# Editing an antibody Fv against a DUF3006 protein

The target was a DUF3006 domain-containing protein from a Calditrichota bacterium.

Target sequence: MFFNKKRSRITINQIIYDSDTHILVDYNGNRLWLRRSRIDIVPDDDGKIVIELSNRYLKDKLKHRKT

Starting Fv, numbered sequentially along each chain: VH: QVQLVQSGAEVKKPGSSVKVSCKASGGAISKSIVSWVRQAPGQGLEWMGWIWALYGKTNYAQKFQGRVIITADESSNTAYMELNSLKSEDTAVYYCAKGPLSVYGGYSSYQGDGLDIWGQGTMVTVSS VL: DIVLTQTPLSLPVSLGDQASISCRSSQSILLQNVITYFHWYLQKPGQSPKLLIYKVSNRASGVPDRFSGSGSGTDFTLKISRVEAEDLGVYFCSQEIVFKSITFGAGTKLELK

In silico complex, binder last:
């Protein structure tokens, strides 16, 4: 059994709330409540704030969104 | 525990350059954002720029753009700050400092917890 | 660019006094399309600066609970409930724009009367 585990990179517009364990971010108008243990916060080429996370975790966080 | 040890004091003439080193122990310097901050005698702290070598990123304060070069050498676990075209007003103590990496989220996540580890400082005196 | 205005610039105290230091930012940490964090540092005489408070109100490792930070928007305060001799030195507020820049206030010297 082989898997190509993929991580998504999302560019966020704002960190709305920050704690030692969680962040609340604005991603294209979506407010996402993310565990810090499930993400990496890194710069892109332009110095923008990018969150790297698993495709599964991102899908889970988006599945209850309108639209 | 991570420690940052800087190179020794330097005396320079106006128009020359200085390159200050910052060697890390207890962790890879490339995985941290390393900032350079200076303090003129009797004055406050002035941020010069940072490097995050793992991601190949640098950024410089506008005041120093074009005069400062910040680099890192992973094999020696050392960051460097070079300041060119020195003037007497560049007389200062130069610090390297870093923030922690996340305990969560993998190896290279920005944490935003400030500069928790500082080098001992390097006095650079520019005089004619 | 962010400008941080600290008040007072000098704060004479007696040991055991409560001390309060203010820092005002030209830029709100909650209202911008940039992401910022706010910190406090202490520089004791002859030493490198040390992180004291990060993200407004979190004490750094080893910082006694007599230190507290508060604030929101553009206004931030550091309080010391009972000043001890080891607390003397210069306090700097700092605001960072994530992956961009760091700014420091001019400093507040906490000194004996």
């Amino acid at each position: 059994m082989f898997f190509n585990k993929k991580r998504s990179r999302i560019t966020i517009n704002q960190i709305i709330y920050d704690s030692d364990t969680h962040i609340l971010v604005d991603y294209n108008g979506n407010r996402l409540w993310l565990r810090r243990s499930r993400i990496d916060i890194v710069p892109d080429d332009d110095g923008k704030i990018v969150i790297e996370l698993s495709n599964r975790y991102l899908k889970d966080k988006l599945k209850h969104r309108k639209t | 525990q991570v420690q940052l040890v800087q190179s020794g004091a330097e005396v320079k003439k106006p128009g020359s350059s200085v390159k200050v080193s910052c060697k890390a122990s207890g962790g890879a310097i490339s995985k941290s954002i390393v900032s350079w901050v200076r303090q003129a005698p009797g004055q406050g702290l002035e941020w010069m720029g940072w490097i995050w070598a793992l991601y190949g990123k640098t950024n410089y304060a506008q005041k120093f753009q074009g005069r400062v070069i910040i680099t890192a050498d992973e094999s020696s676990n050392t960051a460097y700050m070079e300041l060119n075209s020195l003037k007497s007003e560049d007389t200062a103590v130069y610090y390297c400092a870093k923030g922690p990496l996340s305990v969560y989220g993998g190896y290279s996540s920005y944490q935003g917890d400030g500069l928790d580890i500082w080098g001992q400082g390097t006095m650079v005196t520019v005089s004619s | 660019d962010i400008v941080l205005t600290q008040t007072p610039l000098s704060l004479p105290v007696s040991l055991g006094d409560q001390a309060s230091i203010s820092c005002r930012s030209s830029q709100s940490i909650l209202l911008q399309n940039v992401i910022t964090y706010f910190h406090w540092y202490l520089q004791k005489p002859g030493q490198s600066p040390k992180l004291l408070i990060y993200k407004v109100s979190n004490r750094a490792s080893g910082v006694p609970d007599r230190f507290s930070g508060s604030g929101s928007g553009t206004d931030f305060t550091l309080k010391i409930s009972r000043v001890e001799a080891e607390d003397l030195g210069v306090y700097f507020c700092s605001q960072e724009i994530v992956f961009k820049s760091i700014t420091f206030g001019a400093g507040t010297k906490l000194e004996l009367k």

All structures and binding outcomes were predicted by computation, and none was measured.

## 1. Light Asn33 to Phe and light Val98 to Phe

The starting Fv served as the template, the best design so far, on which edits were made. Light Asn33 in CDR-L1 grazed target Asn13, and light Val98 in CDR-L3 rested against target Ile49. Changing both to Phe gave a much poorer predicted binder, and neither edit was kept.

The complex could not be modelled reliably. A phenyl ring may have been too large for the space beside target Ile49, although either edit could have been responsible.

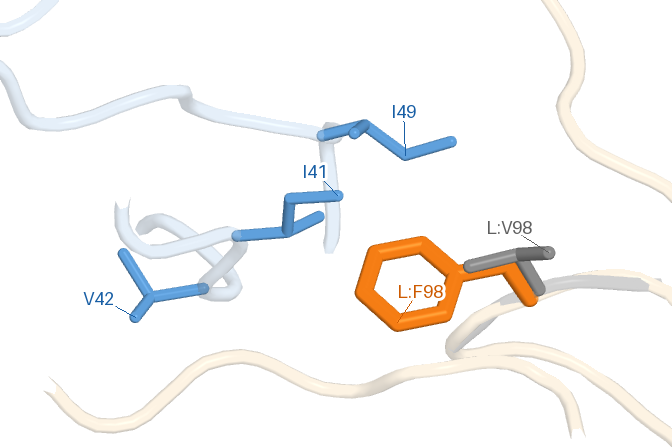
Light Val98 to Phe, overlaid on the template's pose, with the old side chain gray, the new one orange, and target Ile41, Val42 and Ile49 blue. Throughout, dashed lines are the polar contacts of just the one model drawn; the description keeps to bonds found in a majority of the models.

## 2. Heavy Tyr55 to Phe and heavy Gly106 to Arg

Heavy Tyr55 in CDR-H2 lay against target Val42 and Pro43, while heavy Gly106 in CDR-H3 had no consistent partner. With Phe and Arg in their places, the Fv was a far poorer predicted binder, and the template stood.

No dependable binding geometry emerged. Trading a flexible glycine for a long cation was more drastic than removing a hydroxyl, but the two effects were not separated.

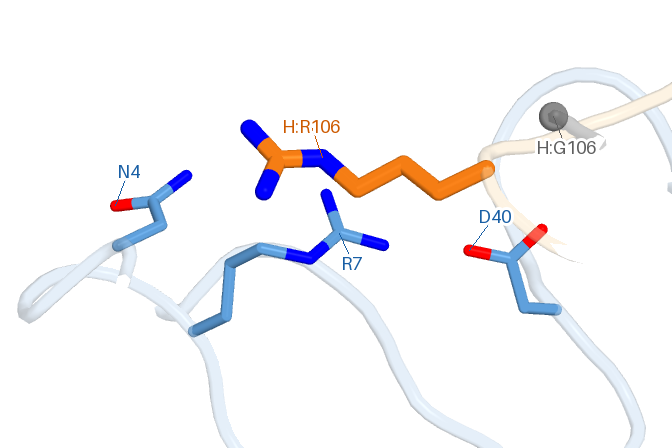
Heavy Gly106 to Arg, with target Asn4, Arg7 and Asp40.

## 3. Heavy Tyr110 to Arg

Heavy Tyr110 in CDR-H3 met Ile41, in a target strand, through both packing and a hydrogen bond between backbones. Arg here made a much poorer predicted binder and was discarded.

Its contacts could not be assigned. Since Arg offers the same backbone groups, the loss probably came from the side chain: an aromatic ring suits a nonpolar isoleucine better than a flexible, charged group does.

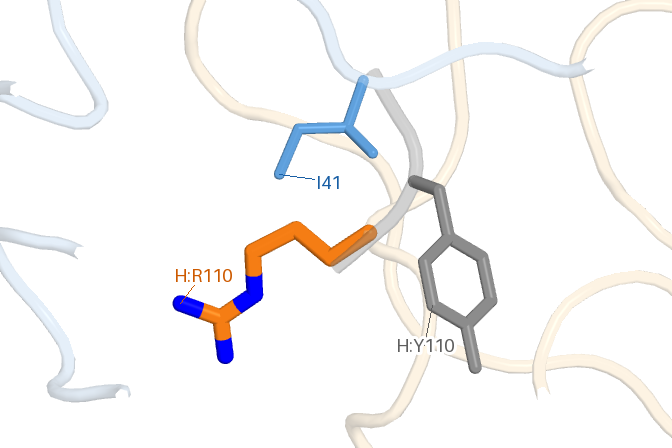
Heavy Tyr110 to Arg, overlaid on the template's pose, with target Ile41.

## 4. Heavy Tyr107 to Phe and heavy Tyr110 to Thr

In CDR-H3, heavy Tyr107, which brushed target Asp40, became Phe, and heavy Tyr110, the partner of target Ile41, became Thr. The result was a far poorer predicted binder, so both edits were dropped.

The Fv's placement was uncertain. Threonine may have been too short to replace the ring's packing, though the hydroxyl lost at heavy position 107 could also have mattered.

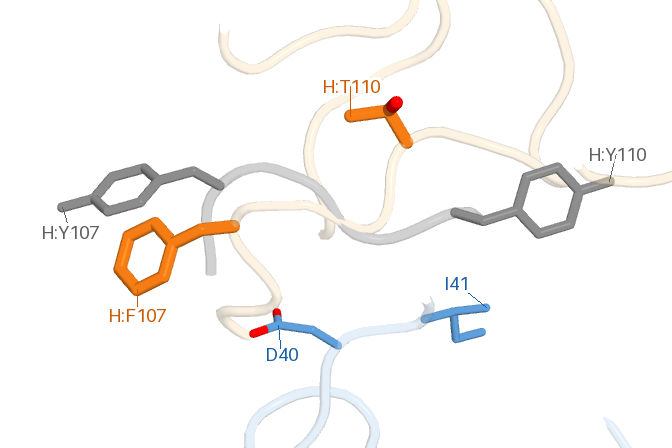
Heavy Tyr107 to Phe and heavy Tyr110 to Thr, with target Asp40 and Ile41.

## 5. Heavy Gln111 to Trp

Heavy Gln111 in CDR-H3 made only glancing contact with Arg36, in a target helix. The Trp design was a much poorer predicted binder than the template and was set aside.

There was no trustworthy complex to inspect. The bulky indole may have crowded the interface or reshaped the loop, since a marginal contact need not mean spare room.

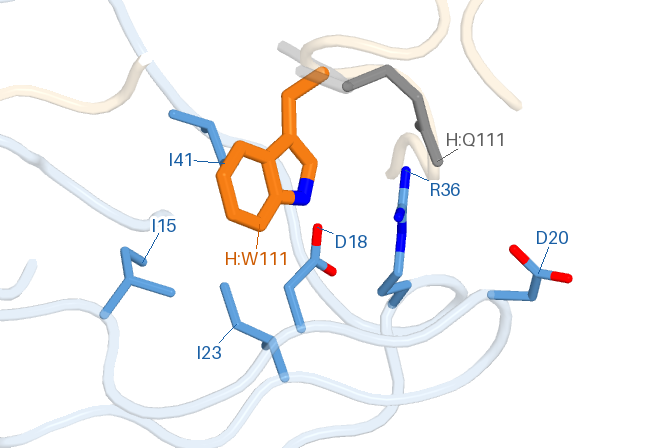
Heavy Gln111 to Trp, with target residues including Ile15, Asp18, Arg36 and Ile41.

## 6. Heavy Ser108 to Ala

Heavy Ser108 in CDR-H3 skimmed target Ile41 and Val42. Removing its hydroxyl gave a comparable predicted binder, and the template kept Ser.

Ala lightly touched target Asp40 and Val42. Elsewhere, light Phe99 gained contact with target Gly47, while heavy Lys57 lost its packing against target Asp45. The serine hydroxyl apparently contributed little.

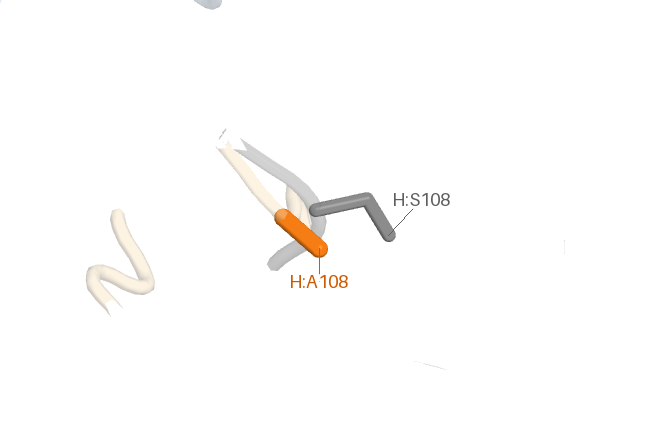
Heavy Ser108 to Ala, with no target residue near enough to show.

## 7. Light Tyr37 to Arg

Light Tyr37 in CDR-L1 leaned against target Asp18 and hydrogen-bonded to it. Substituting Arg produced a poorer predicted binder, and Tyr stayed.

Arg can pair with aspartate, but the model was too uncertain to show such a bridge. Tyrosine's rigid ring probably positioned its hydrogen bond more precisely, and light Lys55 already supplied target Asp18 with a countercharge.

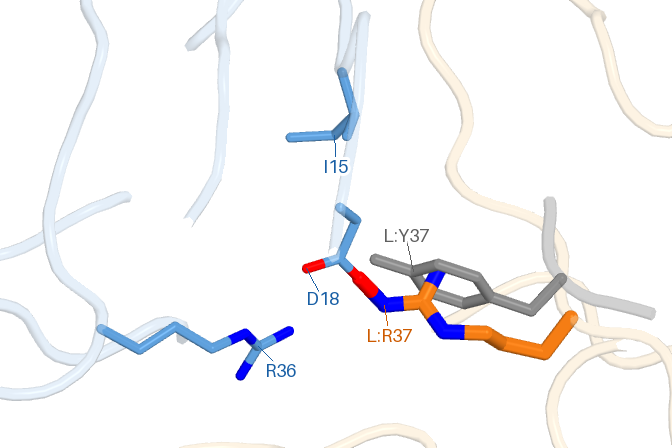
Light Tyr37 to Arg, with target Ile15, Asp18 and Arg36.

## 8. Light Glu96 to Gln

Light Glu96 in CDR-L3 had no lasting contact with the target. Gln, similar in size but neutral, made a far poorer predicted binder and was not retained.

No reliable arrangement was found, and target contacts did not explain the loss. The carboxylate may have helped organize the antibody's own loops.

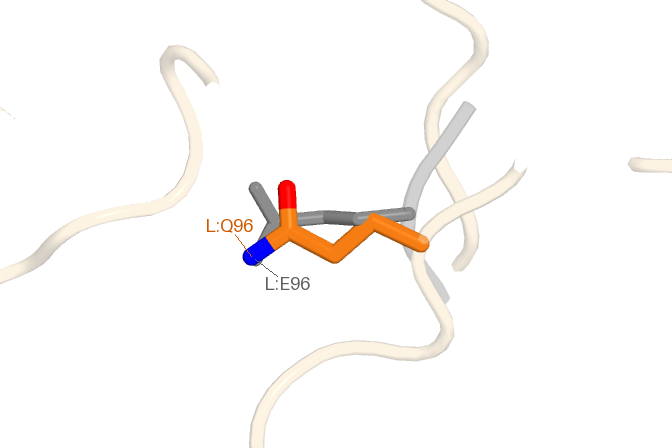
Light Glu96 to Gln, with no target residue within drawing range.

## 9. Heavy Tyr110 to His and light Leu30 to Lys

His replaced heavy Tyr110 beside target Ile41, and Lys replaced light Leu30, a CDR-L1 residue without a regular target partner. This was a much poorer predicted binder, leaving the template unchanged.

The new contacts were unresolved, and the light-chain edit may have contributed. Still, losses with Arg, Thr and His at heavy position 110 were all consistent with a need for tyrosine's larger ring.

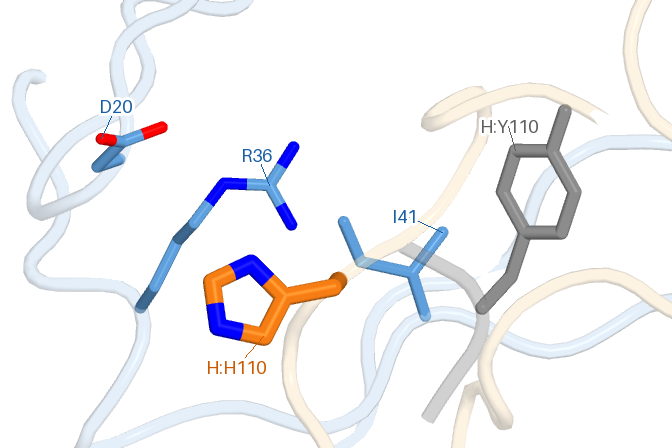
Heavy Tyr110 to His, overlaid on the template's pose, with target Asp20, Arg36 and Ile41.

## 10. Heavy Gln111 to Tyr and light Val98 to Phe

Aromatic rings were introduced at heavy Gln111, just within reach of target Arg36, and light Val98, against target Ile49. The design proved a far poorer predicted binder and was not carried forward.

It could not be placed convincingly on the target. Both positions had received bulky rings in earlier unfavorable designs, suggesting limited space, although light Val98 was never edited alone.

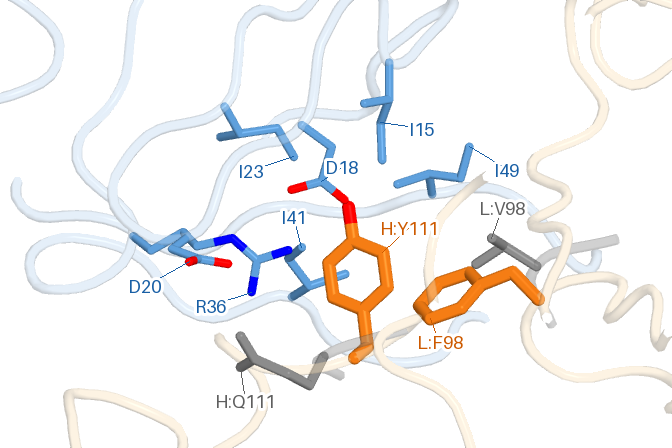
Light Val98 to Phe and heavy Gln111 to Tyr, with target residues including Arg36, Ile41 and Ile49.

## 11. Heavy Thr58 to Leu and light Leu31 to His

Neither heavy Thr58 in CDR-H2 nor light Leu31 in CDR-L1 engaged the target consistently. With Leu and His respectively, the design was a better predicted binder and became the template.

The new residues made no persistent target contacts either. However, heavy Trp50 now lay against target Pro43, and light Phe99 reached target Gly47. One or both edits may have adjusted how the loops sat. The Gly47 contact alone was an unlikely explanation, having appeared in design 6 without net benefit.

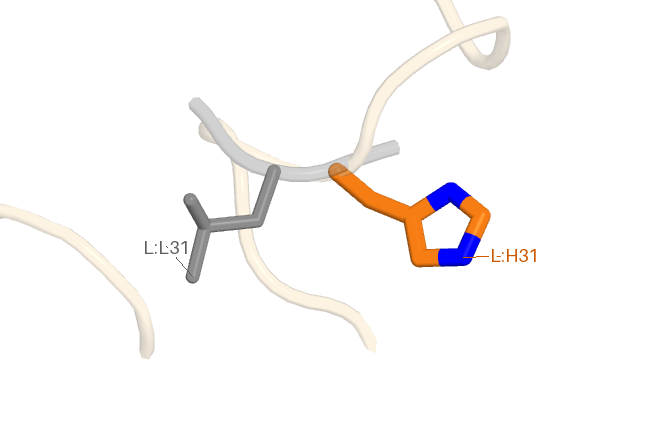
Light Leu31 to His, with no target residue close enough to appear.

## 12. Heavy Ser109 to Glu and light Asn33 to Leu

Heavy Ser109 in CDR-H3 sat against target Asp40 and hydrogen-bonded to the backbone of target Ile41, while light Asn33 scarcely reached target Asn13. Changing them to Glu and Leu yielded a much poorer predicted binder, and neither edit survived.

The binding mode was unclear. Glu removed a hydrogen-bonding hydroxyl and would have put negative charge beside target Asp40, a plausible cause that could not be separated from the light-chain edit.

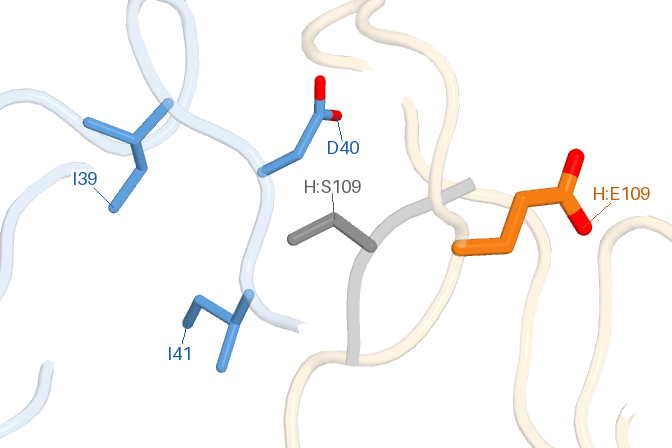
Heavy Ser109 to Glu, with target Ile39, Asp40 and Ile41.

## 13. Light Ile29 to Ser

Light Ile29 in CDR-L1 had no sustained target contact. The smaller, polar Ser gave a better predicted binder, which became the template and retained both edits from design 11.

Ser also lacked a steady partner, but nearby contacts shifted. Light Val34 settled against target Gln14, while light Ile35 lost its packing with target Gln14 and Ile49. Heavy Lys57 also gained a salt bridge to target Asp44. The benefit was probably indirect, with a reshaped CDR-L1 altering how the Fv sat.

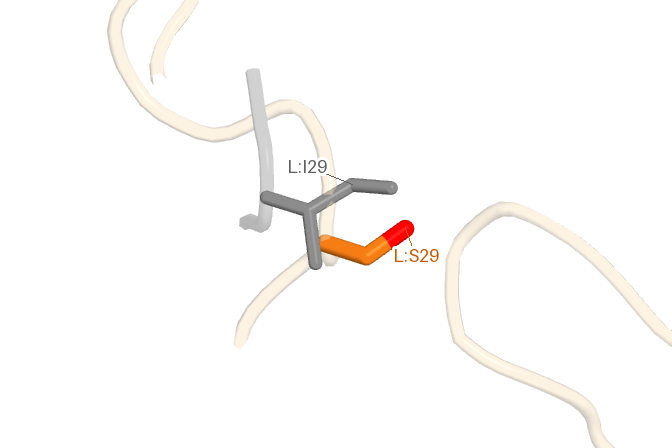
Light Ile29 to Ser, with no target residue near enough to draw.

## 14. Heavy Trp50 to Arg and heavy Lys57 to His

In CDR-H2, heavy Trp50 contacted target Pro43. Heavy Lys57 lay along target Pro43 and Asp44 and formed salt bridges with target Asp44 and Asp45. Their replacement by Arg and His made a far poorer predicted binder, and the template held.

Arg made no stable target contact, and His kept only the packing against target Pro43. Light Val34 also lost target Gln14, and light Lys100 lost target Gly47. Removing an aromatic face from the proline and exchanging lysine for a shorter, mostly neutral residue could each have been costly.

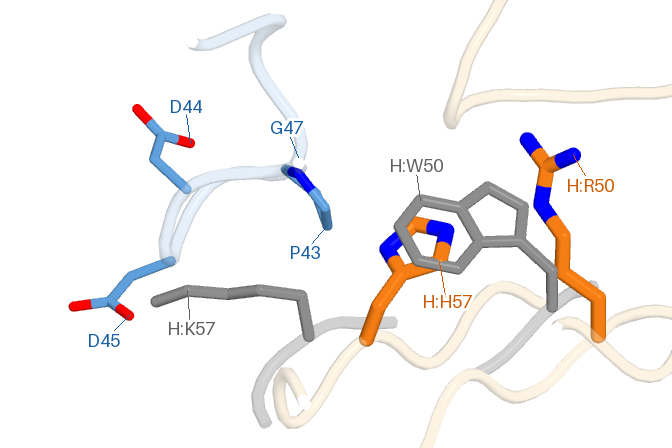
Heavy Lys57 to His and heavy Trp50 to Arg, with target Pro43, Asp44, Asp45 and Gly47.

## 15. Heavy Trp50 to Thr and heavy Ser109 to Lys

Thr replaced heavy Trp50 at target Pro43, and Lys replaced heavy Ser109 at target Asp40 and Ile41. The design was a much poorer predicted binder and was discarded.

No credible complex was obtained. Losses with either charge at heavy position 109 suggested that serine's size and hydroxyl mattered more than complementing target Asp40. Both designs carried a second edit, however, and here losing the indole might have sufficed.

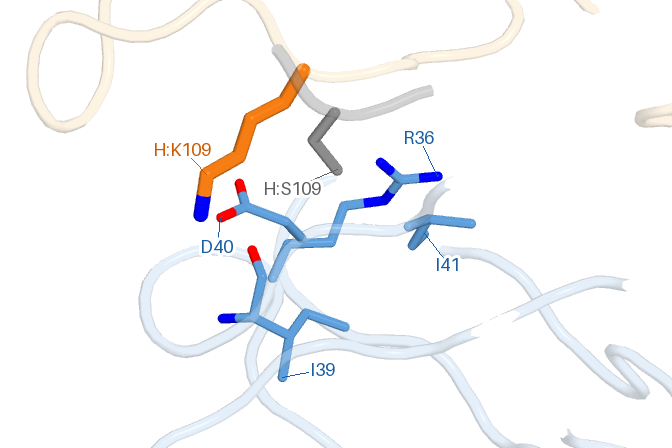
Heavy Ser109 to Lys, overlaid on the template's pose, with target Arg36, Ile39, Asp40 and Ile41.

## The final design and what the predictions favored

Design 13 was the best overall, carrying heavy Thr58 to Leu, light Leu31 to His and light Ile29 to Ser. It was a far better predicted binder than the starting Fv, with an interface modelled at moderate confidence.

Final sequence: VH: QVQLVQSGAEVKKPGSSVKVSCKASGGAISKSIVSWVRQAPGQGLEWMGWIWALYGKLNYAQKFQGRVIITADESSNTAYMELNSLKSEDTAVYYCAKGPLSVYGGYSSYQGDGLDIWGQGTMVTVSS VL: DIVLTQTPLSLPVSLGDQASISCRSSQSSLHQNVITYFHWYLQKPGQSPKLLIYKVSNRASGVPDRFSGSGSGTDFTLKISRVEAEDLGVYFCSQEIVFKSITFGAGTKLELK

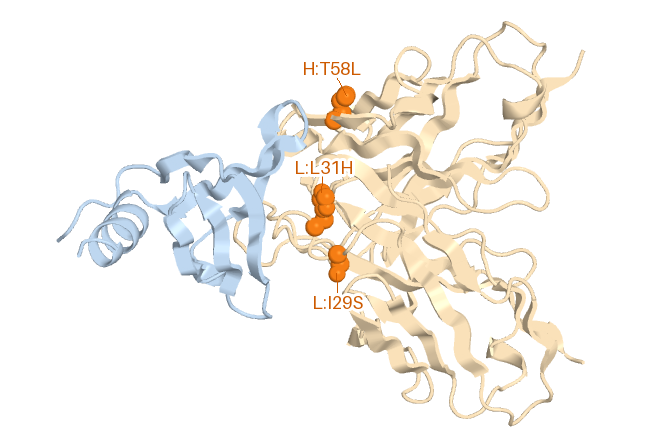
The final complex, with the target pale blue, the Fv pale orange, and side chains that differ from the start as orange spheres.

The predictions favored aromatic and aliphatic side chains around target Ile41, Val42, Pro43 and Ile49. Heavy Trp50, Trp52 and Tyr55 gathered at the proline, light Phe99 spanned all four residues, and the compact light Val98 met target Ile49. Heavy Ser109 and Tyr110 hydrogen-bonded to the backbone of target Ile41, and these positions appeared to suit a small hydroxyl side chain and a large ring respectively.

Polar partners flanked this core: heavy Lys57 for target Asp44 and Asp45, light Tyr37 and Lys55 for target Asp18, and heavy Tyr104 for the backbone of target Ser37 and Arg38.

Single edits argued against Arg at heavy 110 or light 37, Trp at heavy 111, and Gln in place of light Glu96. Paired edits warned less conclusively against charge at heavy 109, bulk at light 98, hydrophobic replacements for light Asn33, and losing heavy Trp50 or Lys57. The predicted gains came from keeping the contact residues and editing certain loop positions near them.